Student: The target is a DUF2155 domain-containing protein from Alphaproteobacteria. Its site combines a loop near the N-terminus, a strand surface bearing aromatic and aliphatic side chains, and a short helix with neighbouring loops. The binder is a 119-residue nanobody.

Target sequence: MRAFWLTLGLCLAAGAGAAQEVATVAQGAILRGLDKINGQASDLDLANGEMGAFGTLDVELGECRYPEGNPAGDSYAYLTIREQNGGAVVFSGWMLASSPALNALEHARYDIWVLRCKI

Starting nanobody: QVQLQESGGGLVQAGGSLRLSCAASGFTDKPNIMGWYRQAPGKEREFVAAIGTGGRAEYADSVKGRFTISRDNAKNTVYLQMNSLKPEDTAVYYCAATLFRGRRFDVYWGQGTQVTVSS

Here is the predicted structure of the unmutated complex.
Amino acid sequence: MRAFWLTLGLCLAAGAGAAQEVATVAQGAILRGLDKINGQASDLDLANGEMGAFGTLDVELGECRYPEGNPAGDSYAYLTIREQNGGAVVFSGWMLASSPALNALEHARYDIWVLRCKI
Amino acid sequence: QVQLQESGGGLVQAGGSLRLSCAASGFTDKPNIMGWYRQAPGKEREFVAAIGTGGRAEYADSVKGRFTISRDNAKNTVYLQMNSLKPEDTAVYYCAATLFRGRRFDVYWGQGTQVTVSS
């Protein structure tokens, strides 16, 4: 269980009017997939650079990043998702754990989203 | 020179309304995601709402139906309309902006604006 702590360095670096958050590379990510047709859901446990399958999709995790000094901060996973057997890329980009719908996979059958970084 | 300027906070009675604004300046590109987080005394910072450039929004369960996030992309400004305010909504509200740069991203935070809801 991670320690509960505050972001102590937050406001002190605001010399330019906004504080930039430092994001640390995690060891991987836990993702969730949902098959909207049959209702089945499962988790994918991927290391950075690892690929897993969900339904007819291949899901590659590039890396997951988290704000090490802020455990309540958002986690970001860079995902590349493609149809199997050399098919088209259907998603490429960062997905946010707290707001997965903002930059979501748009697929008729499957939803895939990041739950958290593996620290 | 990146700046996030929050405004619109203050003291309001329970059941009342406030509208927060966050003006983003100094960005060379529009932030991909803008949003609001809040931190009550003695608690961790928590997600409130976020909105992408396409207008899709996401909300924390605790504020759904009461808060509405909106964005003026031309002004690089995000708004949070807060209705039916409760004492539990008392917190410092922080604007956040996320900028995706391919395999990189940056997150920026404002200084915060106080919202106090009196019973």

Tutor: Every structure and binding effect here is computed, a judgement drawn from how a prediction model rates the interface, with nothing measured. Numbering runs sequentially along each chain, with no antibody scheme. Each variant is compared with the baseline, the best design so far.

Student: Binder Ala50, in CDR2, only grazes target Ser99 and Leu102. Does Ala50→Val enhance binding?

Tutor: No, predicted binding is essentially unaltered, so the baseline stays. The variant has no reliable pose, which leaves open what the extra methyl groups touch.

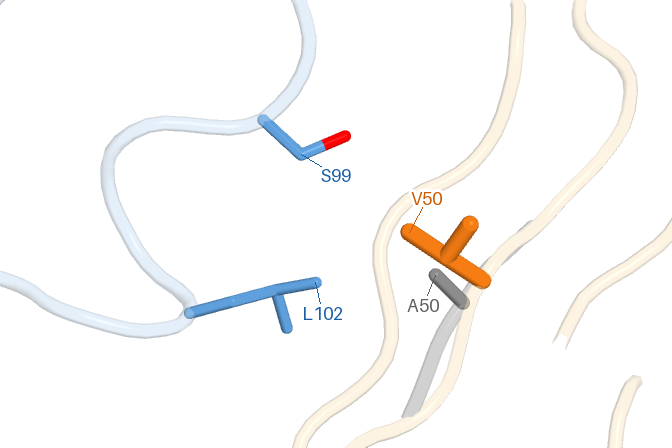
Ala50→Val beside target Ser99 and Leu102, with the old side chain gray, the new one orange and target residues blue. These views use one predicted model apiece and draw its polar contacts as dashes; the text goes by what most predictions agree on, which may be fewer bonds.

Student: In CDR3, Val107 pairs its backbone with that of target Glu21 and rests against Glu21 and Tyr76. Judge Val107→Met: does binding drop?

Tutor: No, it is predicted to hold steady, and valine stays. Methionine keeps the backbone hydrogen bond and the Tyr76 contact, while binder Thr98 and Phe100 lose touch with Tyr76. Backbone pairing may matter more here than which hydrophobic side chain is attached.

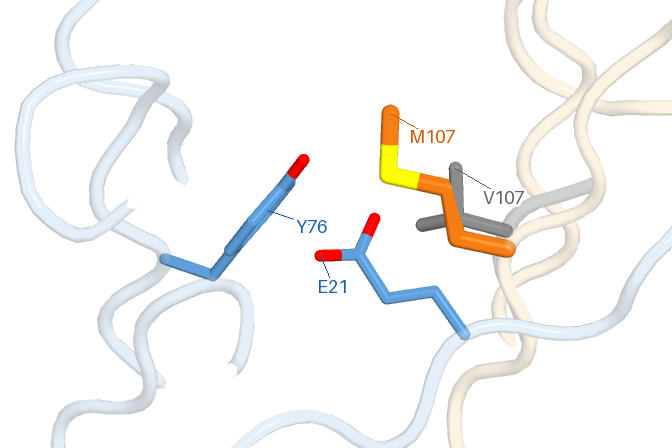
Val107→Met with target Glu21 and Tyr76.

Student: Ile33, in CDR1, lies against target Leu96 and Leu102. What happens to binding with Ile33→Phe?

Tutor: Predicted binding decreases, and the complex cannot be modelled with confidence. Both side chains are hydrophobic, so shape is the likelier problem: a rigid ring may not fit where isoleucine meets the leucines.

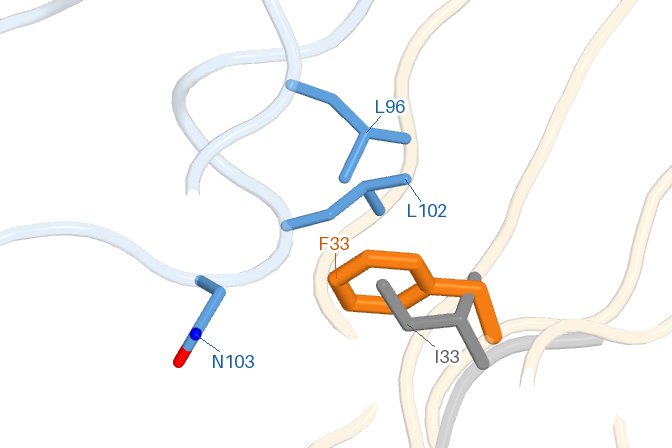
Ile33→Phe with target Leu96, Leu102 and Asn103.

Student: Phe105, in CDR3, contacts target Ala23, Arg65, Tyr76 and Trp94. In which direction does Phe105→Asp shift affinity?

Tutor: Downward; affinity is expected to drop. No dependable pose emerges, but a carboxylate probably suits this largely aromatic patch poorly, even with Arg65 nearby. Stripping water from a charge is costly, and aspartate offers little nonpolar surface in return.

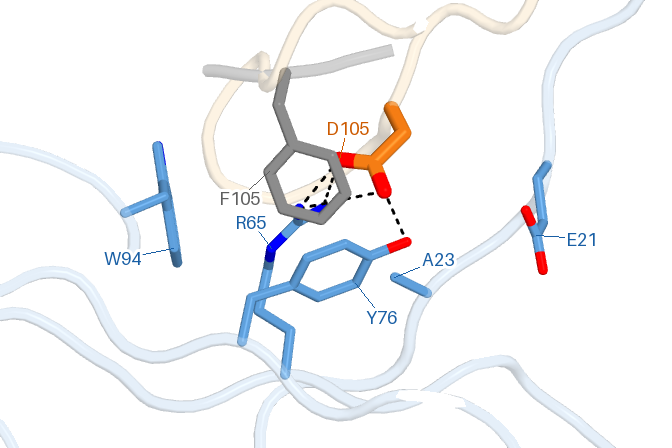
Phe105→Asp with target Glu21, Ala23, Arg65, Tyr76 and Trp94.

Student: Arg103, also in CDR3, leans on target Tyr78. Does the Arg103→Ser variant bind less well than the baseline?

Tutor: Yes, less well, according to the prediction. Its placement is uncertain, but arginine can lay its long chain and flat guanidinium group along an aromatic ring, and serine is presumably too short to replace that.

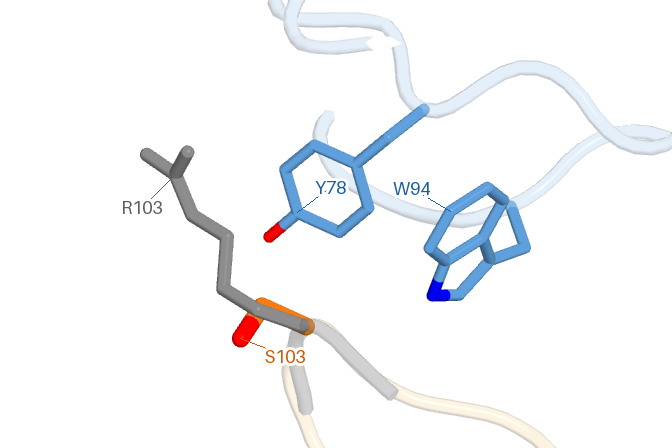
Arg103→Ser with target Tyr78 and Trp94.

Student: Back at binder Phe105, against target Ala23, Arg65, Tyr76 and Trp94, does Phe105→Arg enhance binding?

Tutor: No, it reduces predicted binding, again without a trustworthy pose. Repulsion from Arg65 could contribute, but since either charge does harm, the simpler inference is that this patch prefers a nonpolar partner.

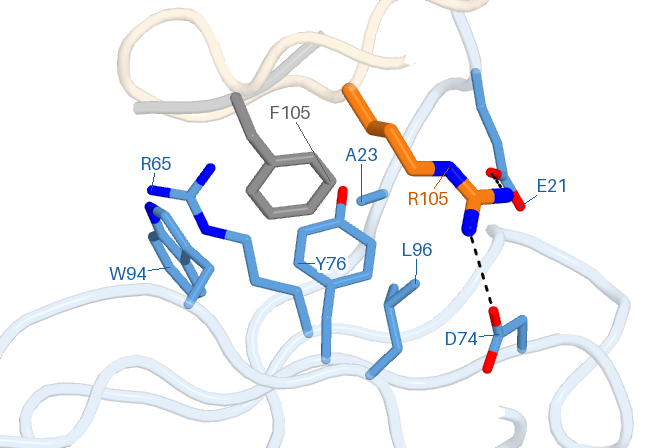
Phe105→Arg with target residues including Arg65, Tyr76 and Trp94.

Student: Gly52, in CDR2, just brushes target Leu102. Does binding drop with Gly52→Ile?

Tutor: No, computed binding holds about steady, so glycine remains. Isoleucine does settle against Leu102, but binder Ile33 loses that leucine and binder Phe100 loses target Leu96. The new contact seems to replace existing packing, with no net benefit.

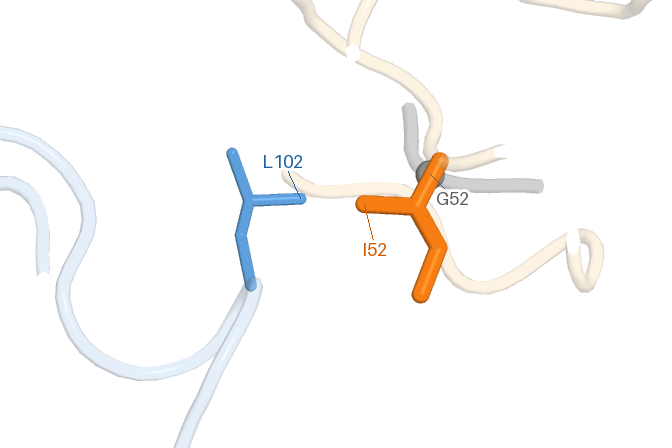
Gly52→Ile with target Leu102.

Student: Tyr108, at the end of CDR3, sits against target Ala18 and Gln20. What happens if we introduce Tyr108→Arg?

Tutor: Predicted binding stays put, and the starting design is still the baseline. Arginine covers the same residues, although binder Glu44 loses its contact with target Ala72. Its long chain and planar tip may stand in for the ring.

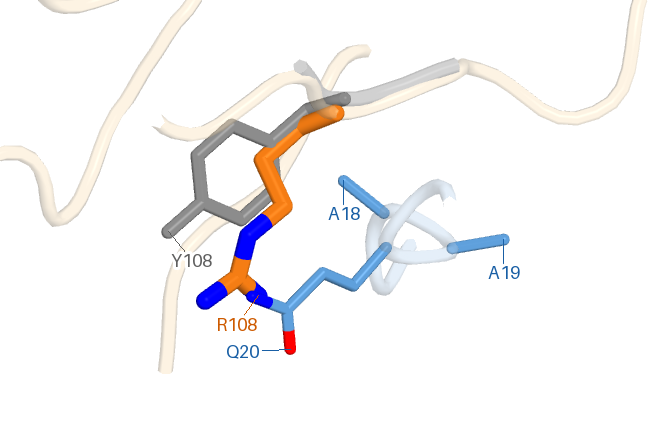
Tyr108→Arg with target Ala18, Ala19 and Gln20.

Student: Asp106, in CDR3, hydrogen-bonds to target Gln20. Which way does Asp106→Ala move affinity?

Tutor: Upward; affinity is predicted to rise, and this variant becomes the baseline. Alanine hardly reaches Gln20. Elsewhere, binder Arg56 gains contact with target Leu102, while binder Glu44 leaves Ala72 and binder Thr98 loses its hydrogen bond and packing with Tyr76.

Those contacts do not readily explain the gain. Perhaps the aspartate's hydrogen bond fails to repay the cost of holding a charge at the interface, close to target Glu21.

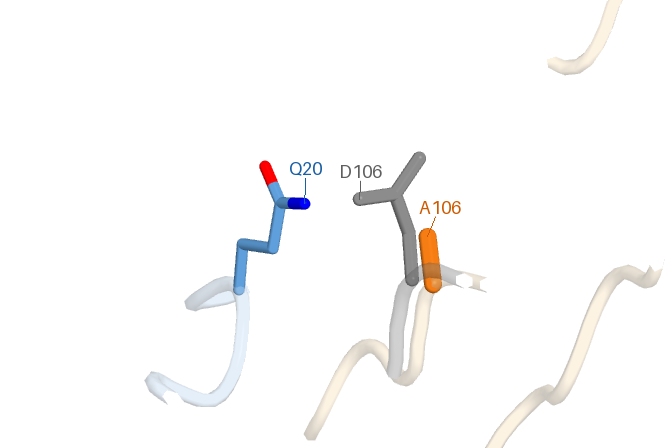
Asp106→Ala with target Gln20.

Student: With Ala106 in place, binder Tyr108 still contacts target Ala18 and Gln20. Does Tyr108→Asn bind less well than this baseline?

Tutor: Yes, it is expected to bind less well. The model gives no firm pose, but a short polar amide probably cannot cover the target's loop as a large, flat side chain does.

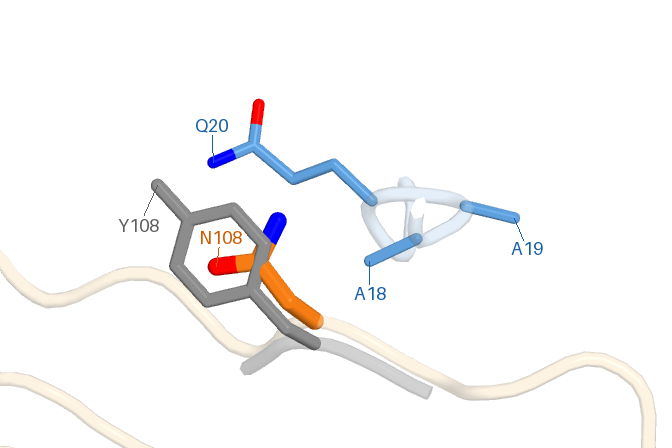
Tyr108→Asn with target Ala18, Ala19 and Gln20.

Student: Take that same tyrosine over Ala18 and Gln20. Does Tyr108→Lys enhance binding?

Tutor: No, it sharply reduces predicted binding, and no convincing pose is found. Lysine lacks the broad planar group shared by tyrosine and arginine, which may be the difference. Be careful with that comparison, though: the arginine variant has Asp106 and this one has Ala106, so the background could matter too.

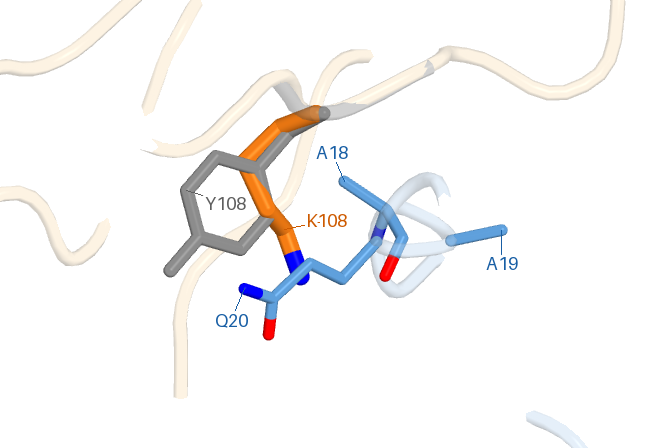
Tyr108→Lys, laid onto the earlier design's pose, with target Ala18, Ala19 and Gln20.

Student: Arg56, in CDR2, hydrogen-bonds to the backbone of target Ala101 and lies along Ala101 and Leu102. Judge Arg56→Phe: does binding drop?

Tutor: Yes, it drops steeply in the prediction. The new contacts are too uncertain to describe. Phenylalanine has no side-chain donor for a backbone carbonyl, so it probably removes a polar anchor on the helix, and its ring may fit poorly too.

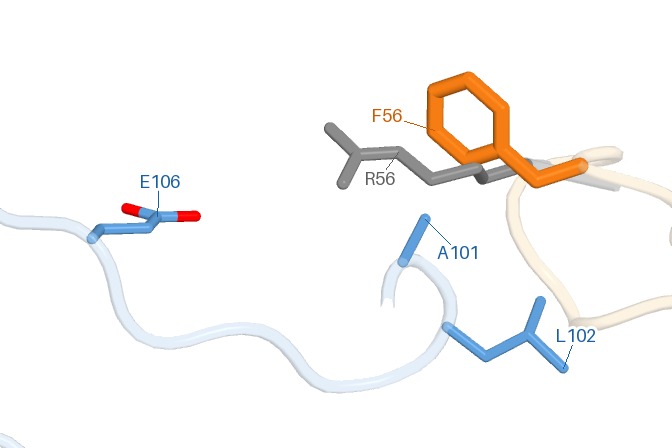
Arg56→Phe with target Ala101, Leu102 and Glu106.

Student: Binder Phe105 still meets target Ala23, Arg65, Tyr76 and Trp94. What happens to binding with Phe105→Leu?

Tutor: Predicted binding increases greatly, and Leu105 joins Ala106 in the baseline. Leucine keeps Tyr76 and Trp94 while giving up Ala23 and Arg65. It preserves the nonpolar character that aspartate and arginine lack, and its smaller, branched shape may nestle against the rings better than phenylalanine does. Touching more residues need not mean fitting better.

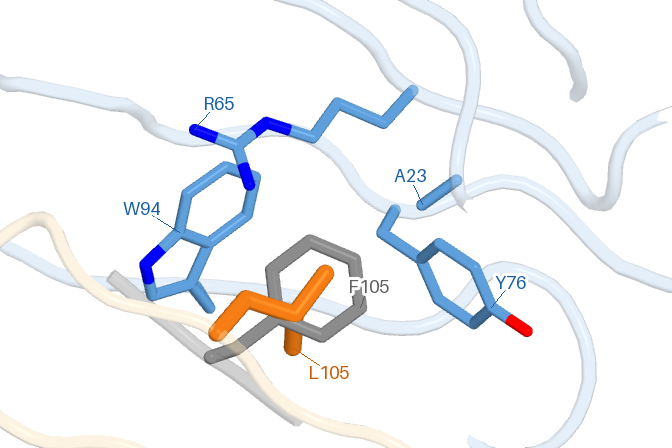
Phe105→Leu with target Ala23, Arg65, Tyr76 and Trp94.

Student: Thr98, near the start of CDR3, now makes only glancing contact with target Leu96. Predict the direction in which Thr98→Phe shifts affinity.

Tutor: Upward; computed affinity rises by a large margin, and Phe98 is carried forward. The ring presses against both Tyr76 and Leu96, probably filling hydrophobic space that threonine leaves open.

The surroundings adjust as well. Binder Arg45 gains a backbone hydrogen bond to target Asn70, and binder Phe100 leaves Leu96. Hydrogen bonds from binder Tyr37 to target Ser98, and from binder Gln111 to the backbone of target Gly17, disappear.

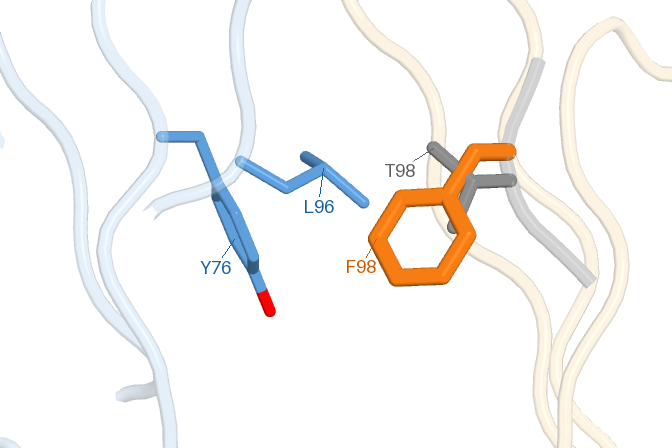
Thr98→Phe with target Tyr76 and Leu96.

Student: Glu58, in CDR2, touches target Ser99, Ala101 and Leu102, and hydrogen-bonds to the Ala101 backbone. Does Glu58→Trp bind less well than the baseline?

Tutor: Yes, modelled binding is weaker. Tryptophan keeps those neighbours, adds target Pro100, and hydrogen-bonds to the Ser98 backbone instead. The wider contact does not account for the decline; losing the Ala101 bond or crowding the helix might.

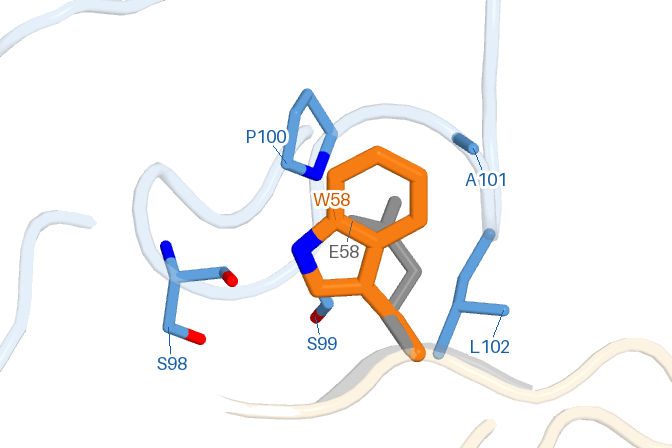
Glu58→Trp with target Ser98, Ser99, Pro100, Ala101 and Leu102.

Student: Next door in CDR2, Ala57 scarcely reaches target Leu102. Does Ala57→Ser enhance binding?

Tutor: No, predicted binding is about the same, and alanine stays. Serine also only skims Leu102, so its hydroxyl appears to have little to engage.

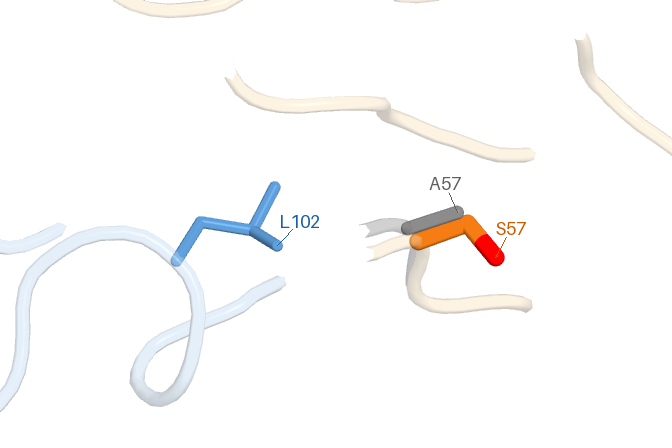
Ala57→Ser with target Leu102.

Student: Which design comes out best overall?

Tutor: The Asp106→Ala/Phe105→Leu/Thr98→Phe variant, with all its substitutions in CDR3. It is predicted to bind far better than the start, and its interface is modelled with confidence.

Its sequence is: QVQLQESGGGLVQAGGSLRLSCAASGFTDKPNIMGWYRQAPGKEREFVAAIGTGGRAEYADSVKGRFTISRDNAKNTVYLQMNSLKPEDTAVYYCAAFLFRGRRLAVYWGQGTQVTVSS

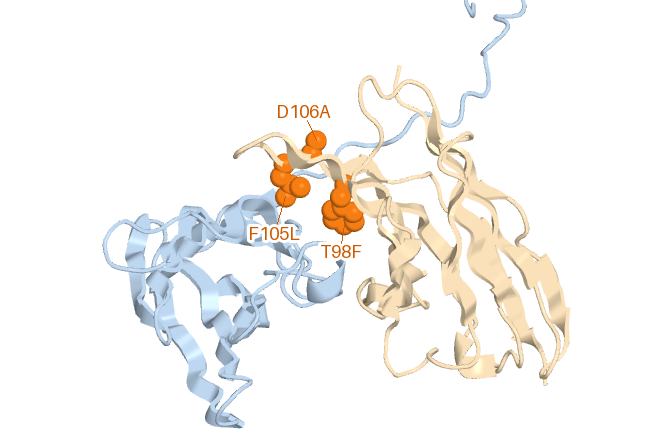
The final complex, with the target pale blue, the binder pale orange and the side chains of Asp106→Ala/Phe105→Leu/Thr98→Phe as orange spheres.

Student: So what does this target want from a binder?

Tutor: The predictions favor well-fitted hydrophobic side chains on the strand surface formed by target Tyr76, Trp94 and Leu96. That means an aromatic ring at binder position 98 and a compact aliphatic leucine at 105. Around them, binder Ile33 bridges target Leu96 and Leu102, binder Arg103 reaches Tyr78, and the backbones of binder Gly102 and Arg104 hydrogen-bond to Trp94.

At the target's N-terminal loop, the backbones of binder Val2, Trp109 and Val107 pair with Ala18, Ala19 and Glu21, respectively. There the predictions favor alanine over aspartate at binder position 106 and a large, flat side chain such as tyrosine at 108. At the helix, they favor keeping binder Arg56 and Glu58, polar side chains that both pack and hydrogen-bond to target Ala101.

On the binder, they argue against a charge at 105, serine at 103, asparagine or lysine at 108, and bulky aromatics at 33, 56 or 58. The substitutions tried at 50, 52, 57 and 107 make little predicted difference.